User: The target is a YozE SAM-like domain-containing protein from Gammaproteobacteria, and the binder is an antibody Fv.

Target: MNEKTERYADEMFPSDYESWRYCIEGKCGQSLTPEFLQARIAILGDPHHEESRRFASLYGEPWREQVLAWFQRAADEAR

Starting design: VH: QVQLQESGPGLVKPSQTLSLTCSFSGFSFSTDVFWVGWIRQPSGKGLEWLAYILFTGSTNYNPSLKSRLTISKDTSKNQVSLKITSVTAADTAVYFCARLRVTYFDYWGQGTLVTVSS VL: DIQMTQSTSSLSASVGDRVTITCRASQRINNFVAWYQQKPGKAVKLLIYYASRLQSGVPSRFSGSGSGTDYTLTISSLQQEDFATYFCQQYSGGRYTFGQGTKLEIK

Folding the sequences together gives this model.
């Protein structure tokens, strides 16, 4: 990996909740509706789901848990 | 209003299978995304997570007990069941079911005592 | 498995005191830590989730904090109804472990 590819990888992994929300709502245009959040939590919260296993394989279990925590926080705030 | 209630046999003989049922209301398999888990507490001791089941039927077990546990659901009755095989006195505990919000248990039943006779 | 250790098994305090209960994880975890209150003959009650979030309906005198391996539950002004046992709980990798509990006695 060259330094430029590593720098893009760092930019793809938000460092905090606000940056993560901006990536989803701002850059991707995905509203964090209760329905969307519930669906994402159901998938990523199930370690046996194919998508969850693939996510953990690609990015690591700690990152899966961090993203899960951000979805859960967003769902709690949307209440 | 979310409510869960455990039912069980009260007394079970050693080497037999312990069967527990969790009945709940205020959420359902047909309309909601949720998990249900089982937790137990021996007298005067801490809480031990046993298993969970997701509304889709996906399950997960405490590895220390996995070979003896089976969790299942009955969608039409809005119930979850737990079986523990080959019980001993160490399985004497209060058994709780609880709704699981992935990382935490937000509503619990009052628990049901199961005694394995010594 | 990740162990959660509550070093204090029993604690006495007076009404009005600030009480802190600690919980230590055997390794670094994400802030998936919850705190529960248990009273004899009653359903267990969730107080705090995600290390610091207050559950709806729980009095504001309860708070949680921590990160990494060290987590705390604080009761800012102890009330008579707070006599109970308190448990921490972690989630990681689809698994849940609880601290052994801290019994809070009010004098």

How does this design sit on the target?

Reply: It has no reliably predicted placement, so its contacts are unknown. All structures and outcomes here are computed, not measured. Numbering runs sequentially along each chain, without an antibody scheme; heavy and light residues are the binder's.

User: With the start as the incumbent, is light Arg53Tyr a predicted upgrade for binding?

Reply: This CDR-L2 arginine has no assignable partner. The mutant is a predicted downgrade. Its placement is also uncertain, so contacts cannot explain why.

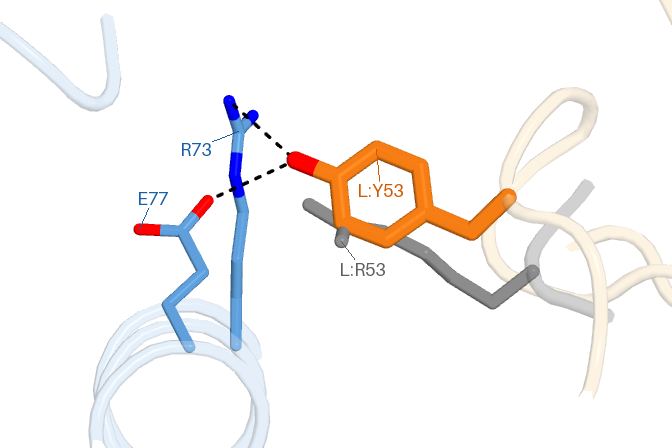
Light Arg53Tyr, with the old side chain gray, the new one orange, and target Arg73 and Glu77 blue. Here and below, any dashes link polar atoms that lie close in one sampled model; the text follows the consensus of the predictions, so the two can differ.

User: Explain what heavy Arg101Thr does to modelled binding.

Reply: Arg101 lies in CDR-H3, its partners unknown. Threonine impairs predicted binding. It removes length and charge, but there is still no dependable pose to interpret.

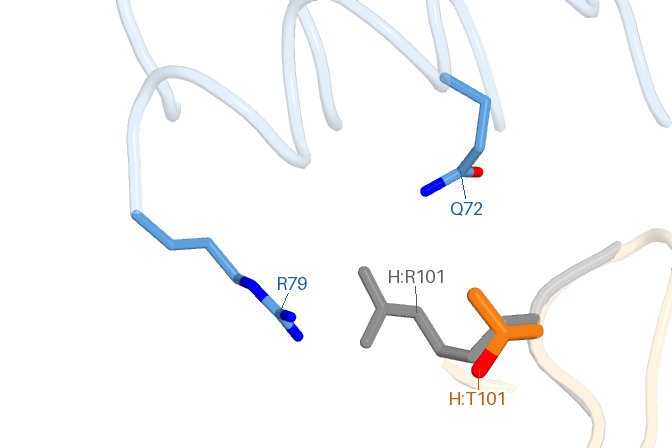
Heavy Arg101Thr with target Gln72 and Arg79.

User: I'm curious whether heavy Val33Leu is expected to hold the target more firmly.

Reply: What this CDR-H1 valine touches is unresolved. With leucine, the target is predicted to be held less firmly, and the placement stays too uncertain to suggest a cause.

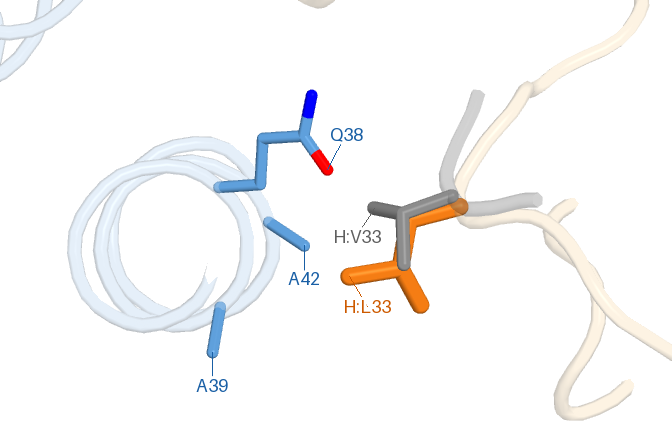
Heavy Val33Leu with target Gln38, Ala39 and Ala42.

User: Is the light Phe32Glu mutant predicted to be the better binder?

Reply: Phe32, in CDR-L1, has no contacts that can be trusted. The mutant is predicted far better and becomes the incumbent. A defined pose appears, with Glu32 hydrogen-bonding to target Gln66 and Trp70. This helical patch probably suits a hydrogen-bond acceptor better than a nonpolar ring.

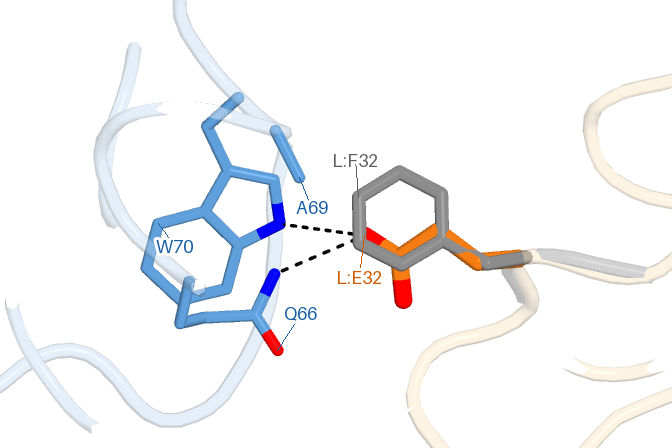
Light Phe32Glu with target Gln66, Ala69 and Trp70, the old binder laid onto the new pose.

User: Does light Arg53Ala leave predicted binding intact?

Reply: Arg53 now hydrogen-bonds to the backbone of target Asp76 and rests against Glu77. Predicted binding is essentially untouched, and the incumbent stays. Alanine makes no lasting contact. Light Glu32 also loses target Trp70, light Tyr49 loses Asp76, and heavy Thr56 stops packing against Asp46, suggesting these contacts contribute little.

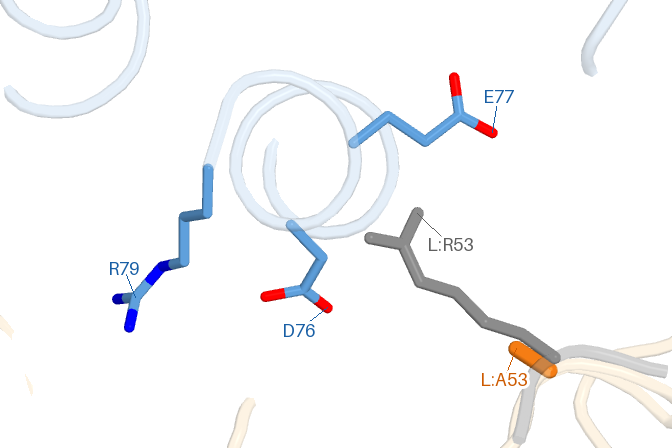
Light Arg53Ala with target Asp76, Glu77 and Arg79.

User: Weaker or stronger in the predictions: the binder with heavy Arg101Tyr?

Reply: Arg101 forms a salt bridge with target Asp76, though it lies near the similarly charged Arg79. The mutant is predicted far weaker. It no longer has a reliable pose, perhaps because a neutral, rigid ring cannot stand in for a flexible, positive side chain.

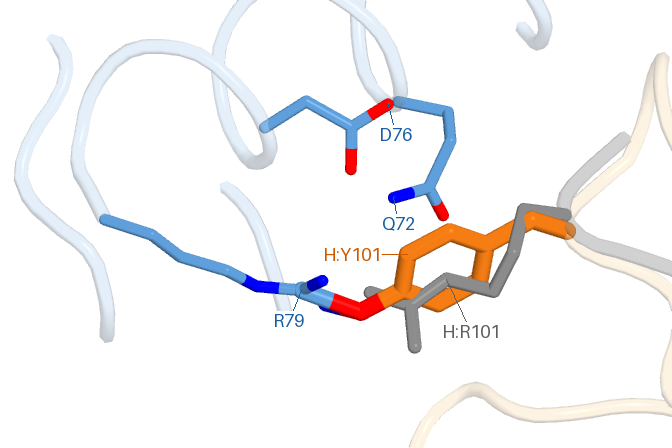
Heavy Arg101Tyr with target Gln72, Asp76 and Arg79.

User: Is light Arg53Ser a predicted upgrade over the incumbent?

Reply: Arg53 touches target Glu77 and the Asp76 backbone. The replacement is a predicted sideways move and is not kept. Serine has no stable partner, while light Glu32 loses target Trp70 and light Tyr49 loses Asp76. As with alanine, those contacts seem dispensable.

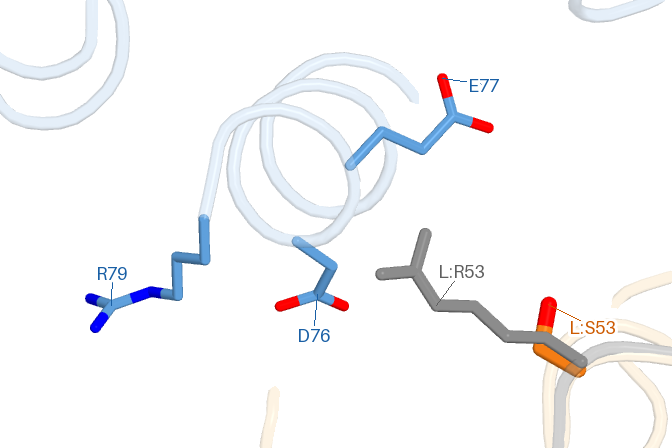
Light Arg53Ser with target Asp76, Glu77 and Arg79.

User: Explain what heavy Asn60Lys does to computed binding.

Reply: Asn60, in CDR-H2, makes no consistent target contact. Lysine enhances predicted binding and joins light Glu32 in the incumbent. It forms a salt bridge with target Glu65, so added reach and positive charge probably explain the gain, which comes despite light Glu32 losing its bond to Trp70.

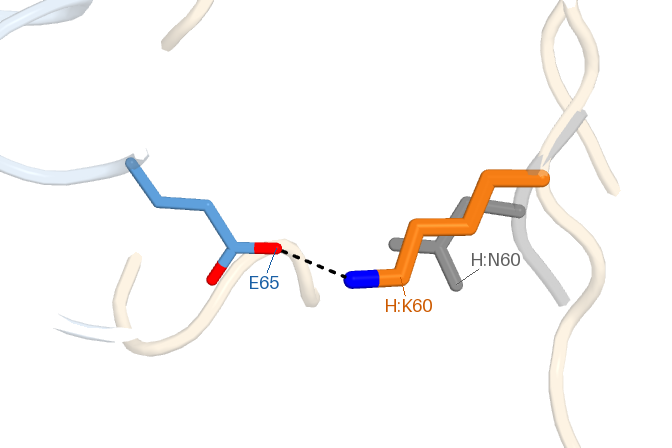
Heavy Asn60Lys with target Glu65.

User: I wonder whether heavy Thr56Gln leaves the target more firmly bound in the model.

Reply: Thr56, in CDR-H2, only grazes target Asp46. The mutant is predicted to bind just as firmly, so threonine stays. Glutamine brushes target Ala42 and Asp46, apparently too lightly to matter.

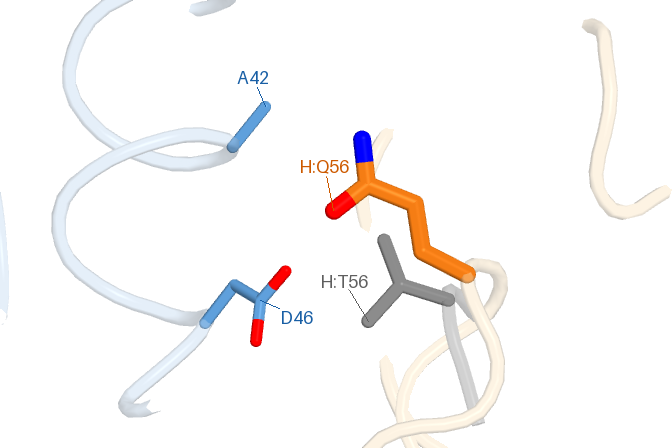
Heavy Thr56Gln with target Ala42 and Asp46.

User: Is heavy Thr56Tyr predicted to make a better binder?

Reply: It replaces the same faint contact with target Asp46, and is predicted worse. Tyrosine only skims target Ala42. Its ring may be harder to accommodate than flexible glutamine, though the contacts do not settle this.

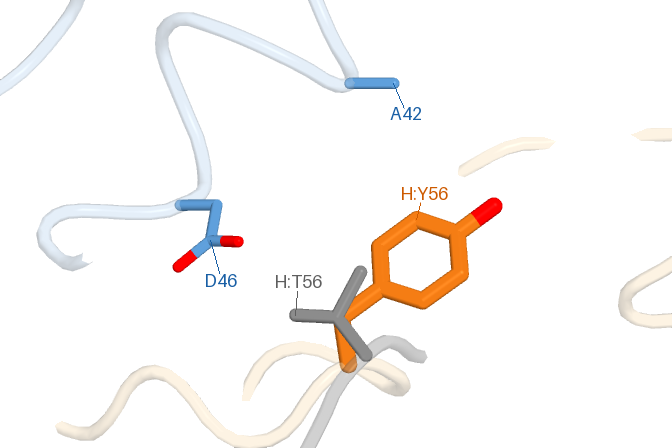
Heavy Thr56Tyr with target Ala42 and Asp46.

User: Does light Gly94Ala leave modelled binding intact?

Reply: Gly94, in CDR-L3, hydrogen-bonds through its backbone to target Glu65. Alanine impairs predicted binding. That bond gives way to a glancing contact, although heavy Arg101 regains its intermittent salt bridge with target Asp76. Glycine may permit a backbone shape that even a methyl group disfavors.

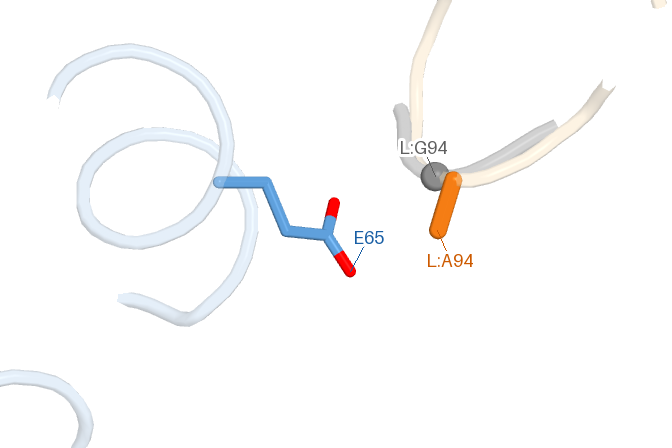
Light Gly94Ala with target Glu65.

User: Is the binder expected to be weaker or stronger with light Glu32Ile?

Reply: Glu32 hydrogen-bonds to target Gln66. The prediction is weaker. Isoleucine finds no steady partner, and heavy Val102 loses its packing against target Ala69. Like phenylalanine, it lacks the polar group this position seems to need.

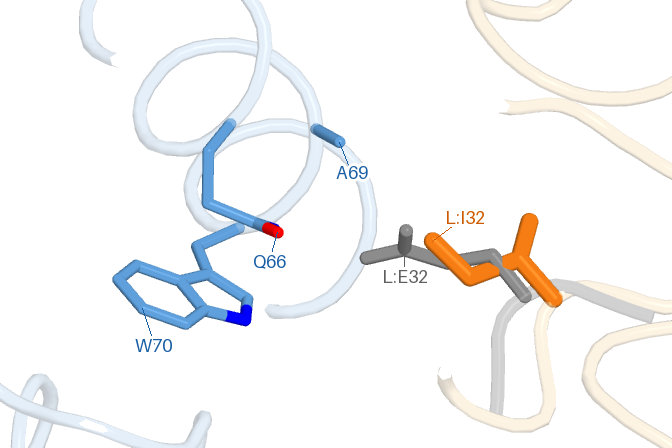
Light Glu32Ile with target Gln66, Ala69 and Trp70.

User: Is heavy Arg101Asn a computed upgrade?

Reply: In this incumbent, Arg101 lies against target Gln72, still near Arg79. The mutant is a large predicted downgrade. Asparagine scarcely reaches Gln72, suggesting that arginine's length matters.

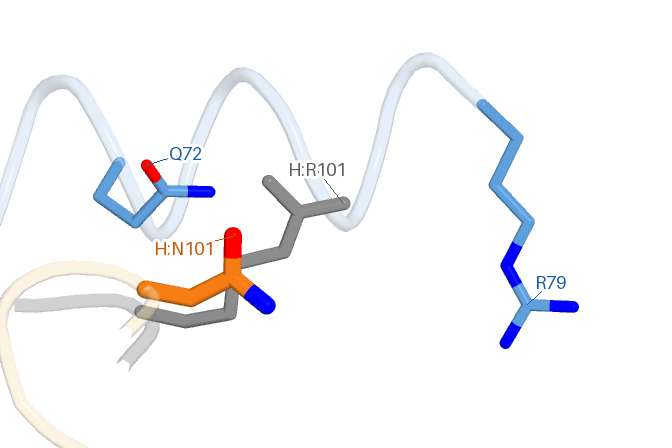
Heavy Arg101Asn with target Gln72 and Arg79.

User: Explain the predicted effect of heavy Arg101Ser.

Reply: Again the arginine rests on target Gln72. Serine impairs predicted binding, though less severely than asparagine. It only brushes Gln72, and heavy Val33 loses its packing against target Ile41. Lost reach and charge are plausible causes, but the contacts do not explain why serine costs less.

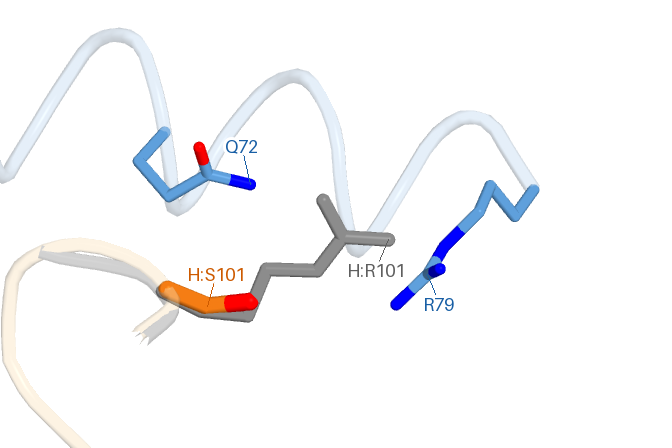
Heavy Arg101Ser with target Gln72 and Arg79.

User: I'm curious whether light Gly94Ser gives a firmer modelled hold.

Reply: The glycine backbone bonds to target Glu65. With serine, the predicted hold is less firm. Serine also hydrogen-bonds to Glu65, so having a bond there is not enough. Together with alanine, this suggests the loop benefits from glycine's conformational freedom.

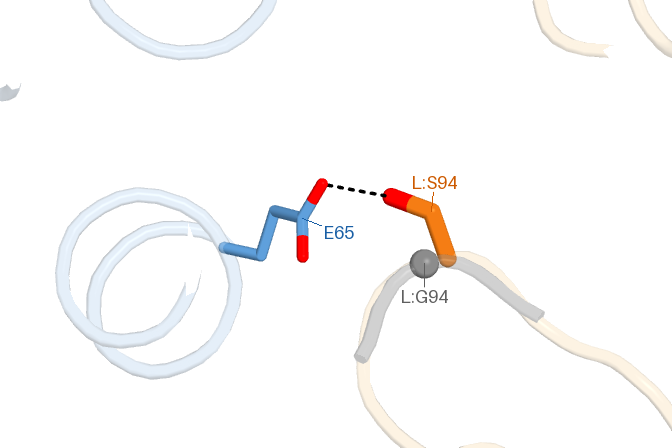
Light Gly94Ser with target Glu65.

User: Is the heavy Leu54Phe mutant predicted to bind better?

Reply: Leu54, in CDR-H2, sits against target Gly45 and Asp46. The mutant is predicted better and becomes the incumbent, retaining light Glu32 and heavy Lys60. Phenylalanine keeps those contacts and adds target Ala42. Small alanine and glycine residues probably leave a shallow surface that a broad ring covers well.

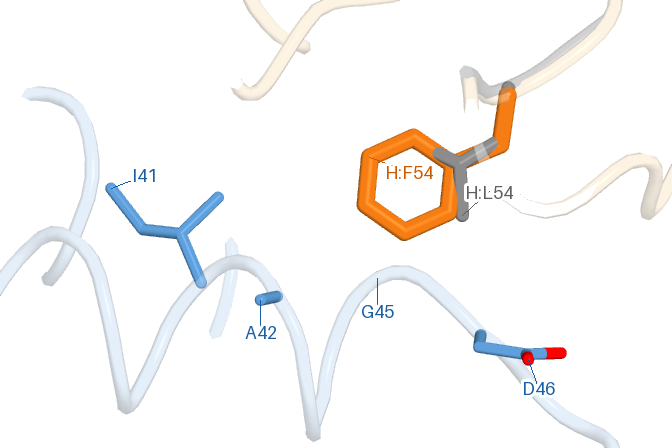
Heavy Leu54Phe with target Ile41, Ala42, Gly45 and Asp46.

User: On this incumbent, does light Arg53Ser leave predicted binding intact?

Reply: Here Arg53 both packs against target Glu77 and forms a salt bridge with it. Predicted binding is essentially untouched, so arginine stays. Serine makes no lasting contact, and light Tyr49 comes off target Asp76. The bridge may gain little over leaving its charges in water.

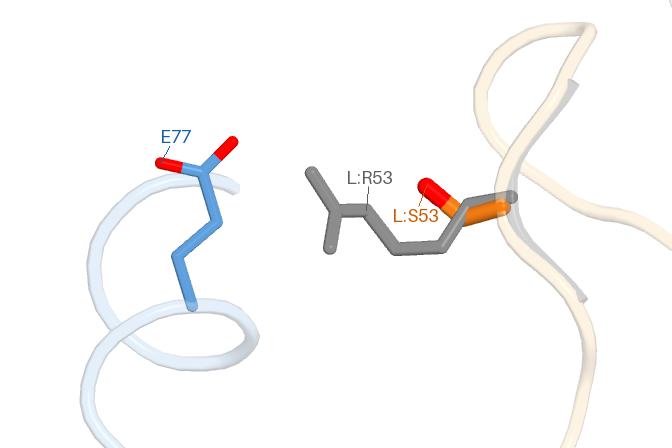
Light Arg53Ser with target Glu77.

User: Weaker or stronger, as modelled: the binder with light Gly93Leu?

Reply: Gly93, in CDR-L3, just grazes target Glu65. The prediction is neither, and the incumbent stays. Leucine settles against target Pro62 and heavy Arg101 bridges to Asp76, while light Tyr49 loses its packing on Asp76. These changes may offset one another.

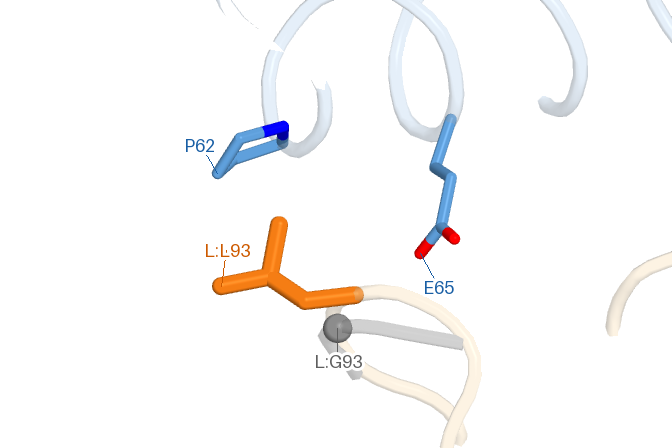
Light Gly93Leu with target Pro62 and Glu65.

User: Which design ranks best overall?

Reply: The one carrying light Phe32Glu + heavy Asn60Lys + heavy Leu54Phe. It is predicted to bind far better than the start, with a confidently modelled interface.

Final design: VH: QVQLQESGPGLVKPSQTLSLTCSFSGFSFSTDVFWVGWIRQPSGKGLEWLAYIFFTGSTKYNPSLKSRLTISKDTSKNQVSLKITSVTAADTAVYFCARLRVTYFDYWGQGTLVTVSS VL: DIQMTQSTSSLSASVGDRVTITCRASQRINNEVAWYQQKPGKAVKLLIYYASRLQSGVPSRFSGSGSGTDYTLTISSLQQEDFATYFCQQYSGGRYTFGQGTKLEIK

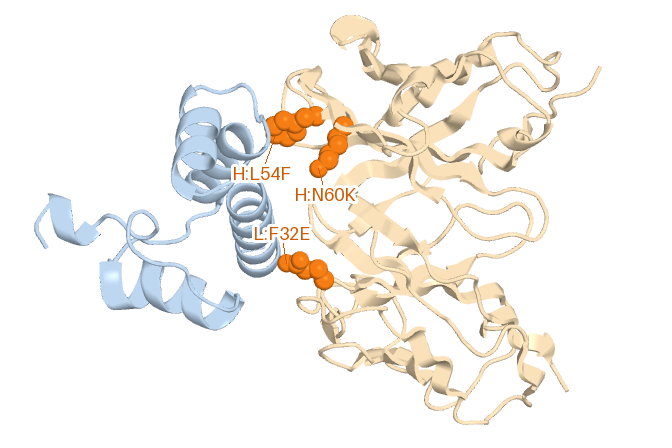
The whole final complex, with the target pale blue, the binder pale orange and side chains that differ from the start as orange spheres.

User: What does this target want from a binder?

Reply: The predictions favor a hydrogen-bond acceptor such as glutamate at light 32, facing target Gln66; a long positive side chain at heavy 60, facing Glu65; and an aromatic ring at heavy 54, over Ala42, Gly45 and Asp46. They also favor keeping heavy Arg101 beside target Gln72 and Asp76, and light Gly94 with its backbone bonded to Glu65.

Around these, heavy Val33, Trp35, Phe55 and Val102 cover a largely nonpolar target surface including Ile41, Ala42, Leu68 and Ala69, while heavy Tyr104 and light Tyr50 hydrogen-bond to target Asp76. Of these binder residues only Val33 is varied, so their importance rests mainly on the modelled structure.

Light 53 tolerates alanine or serine, light 93 leucine, and heavy 56 glutamine, all without predicted gain. The predictions disfavor nonpolar residues at light 32, even small side chains at light 94, tyrosine at heavy 56, and every replacement tried for heavy Arg101. On the starting design, they also disfavor leucine at heavy 33 and tyrosine at light 53.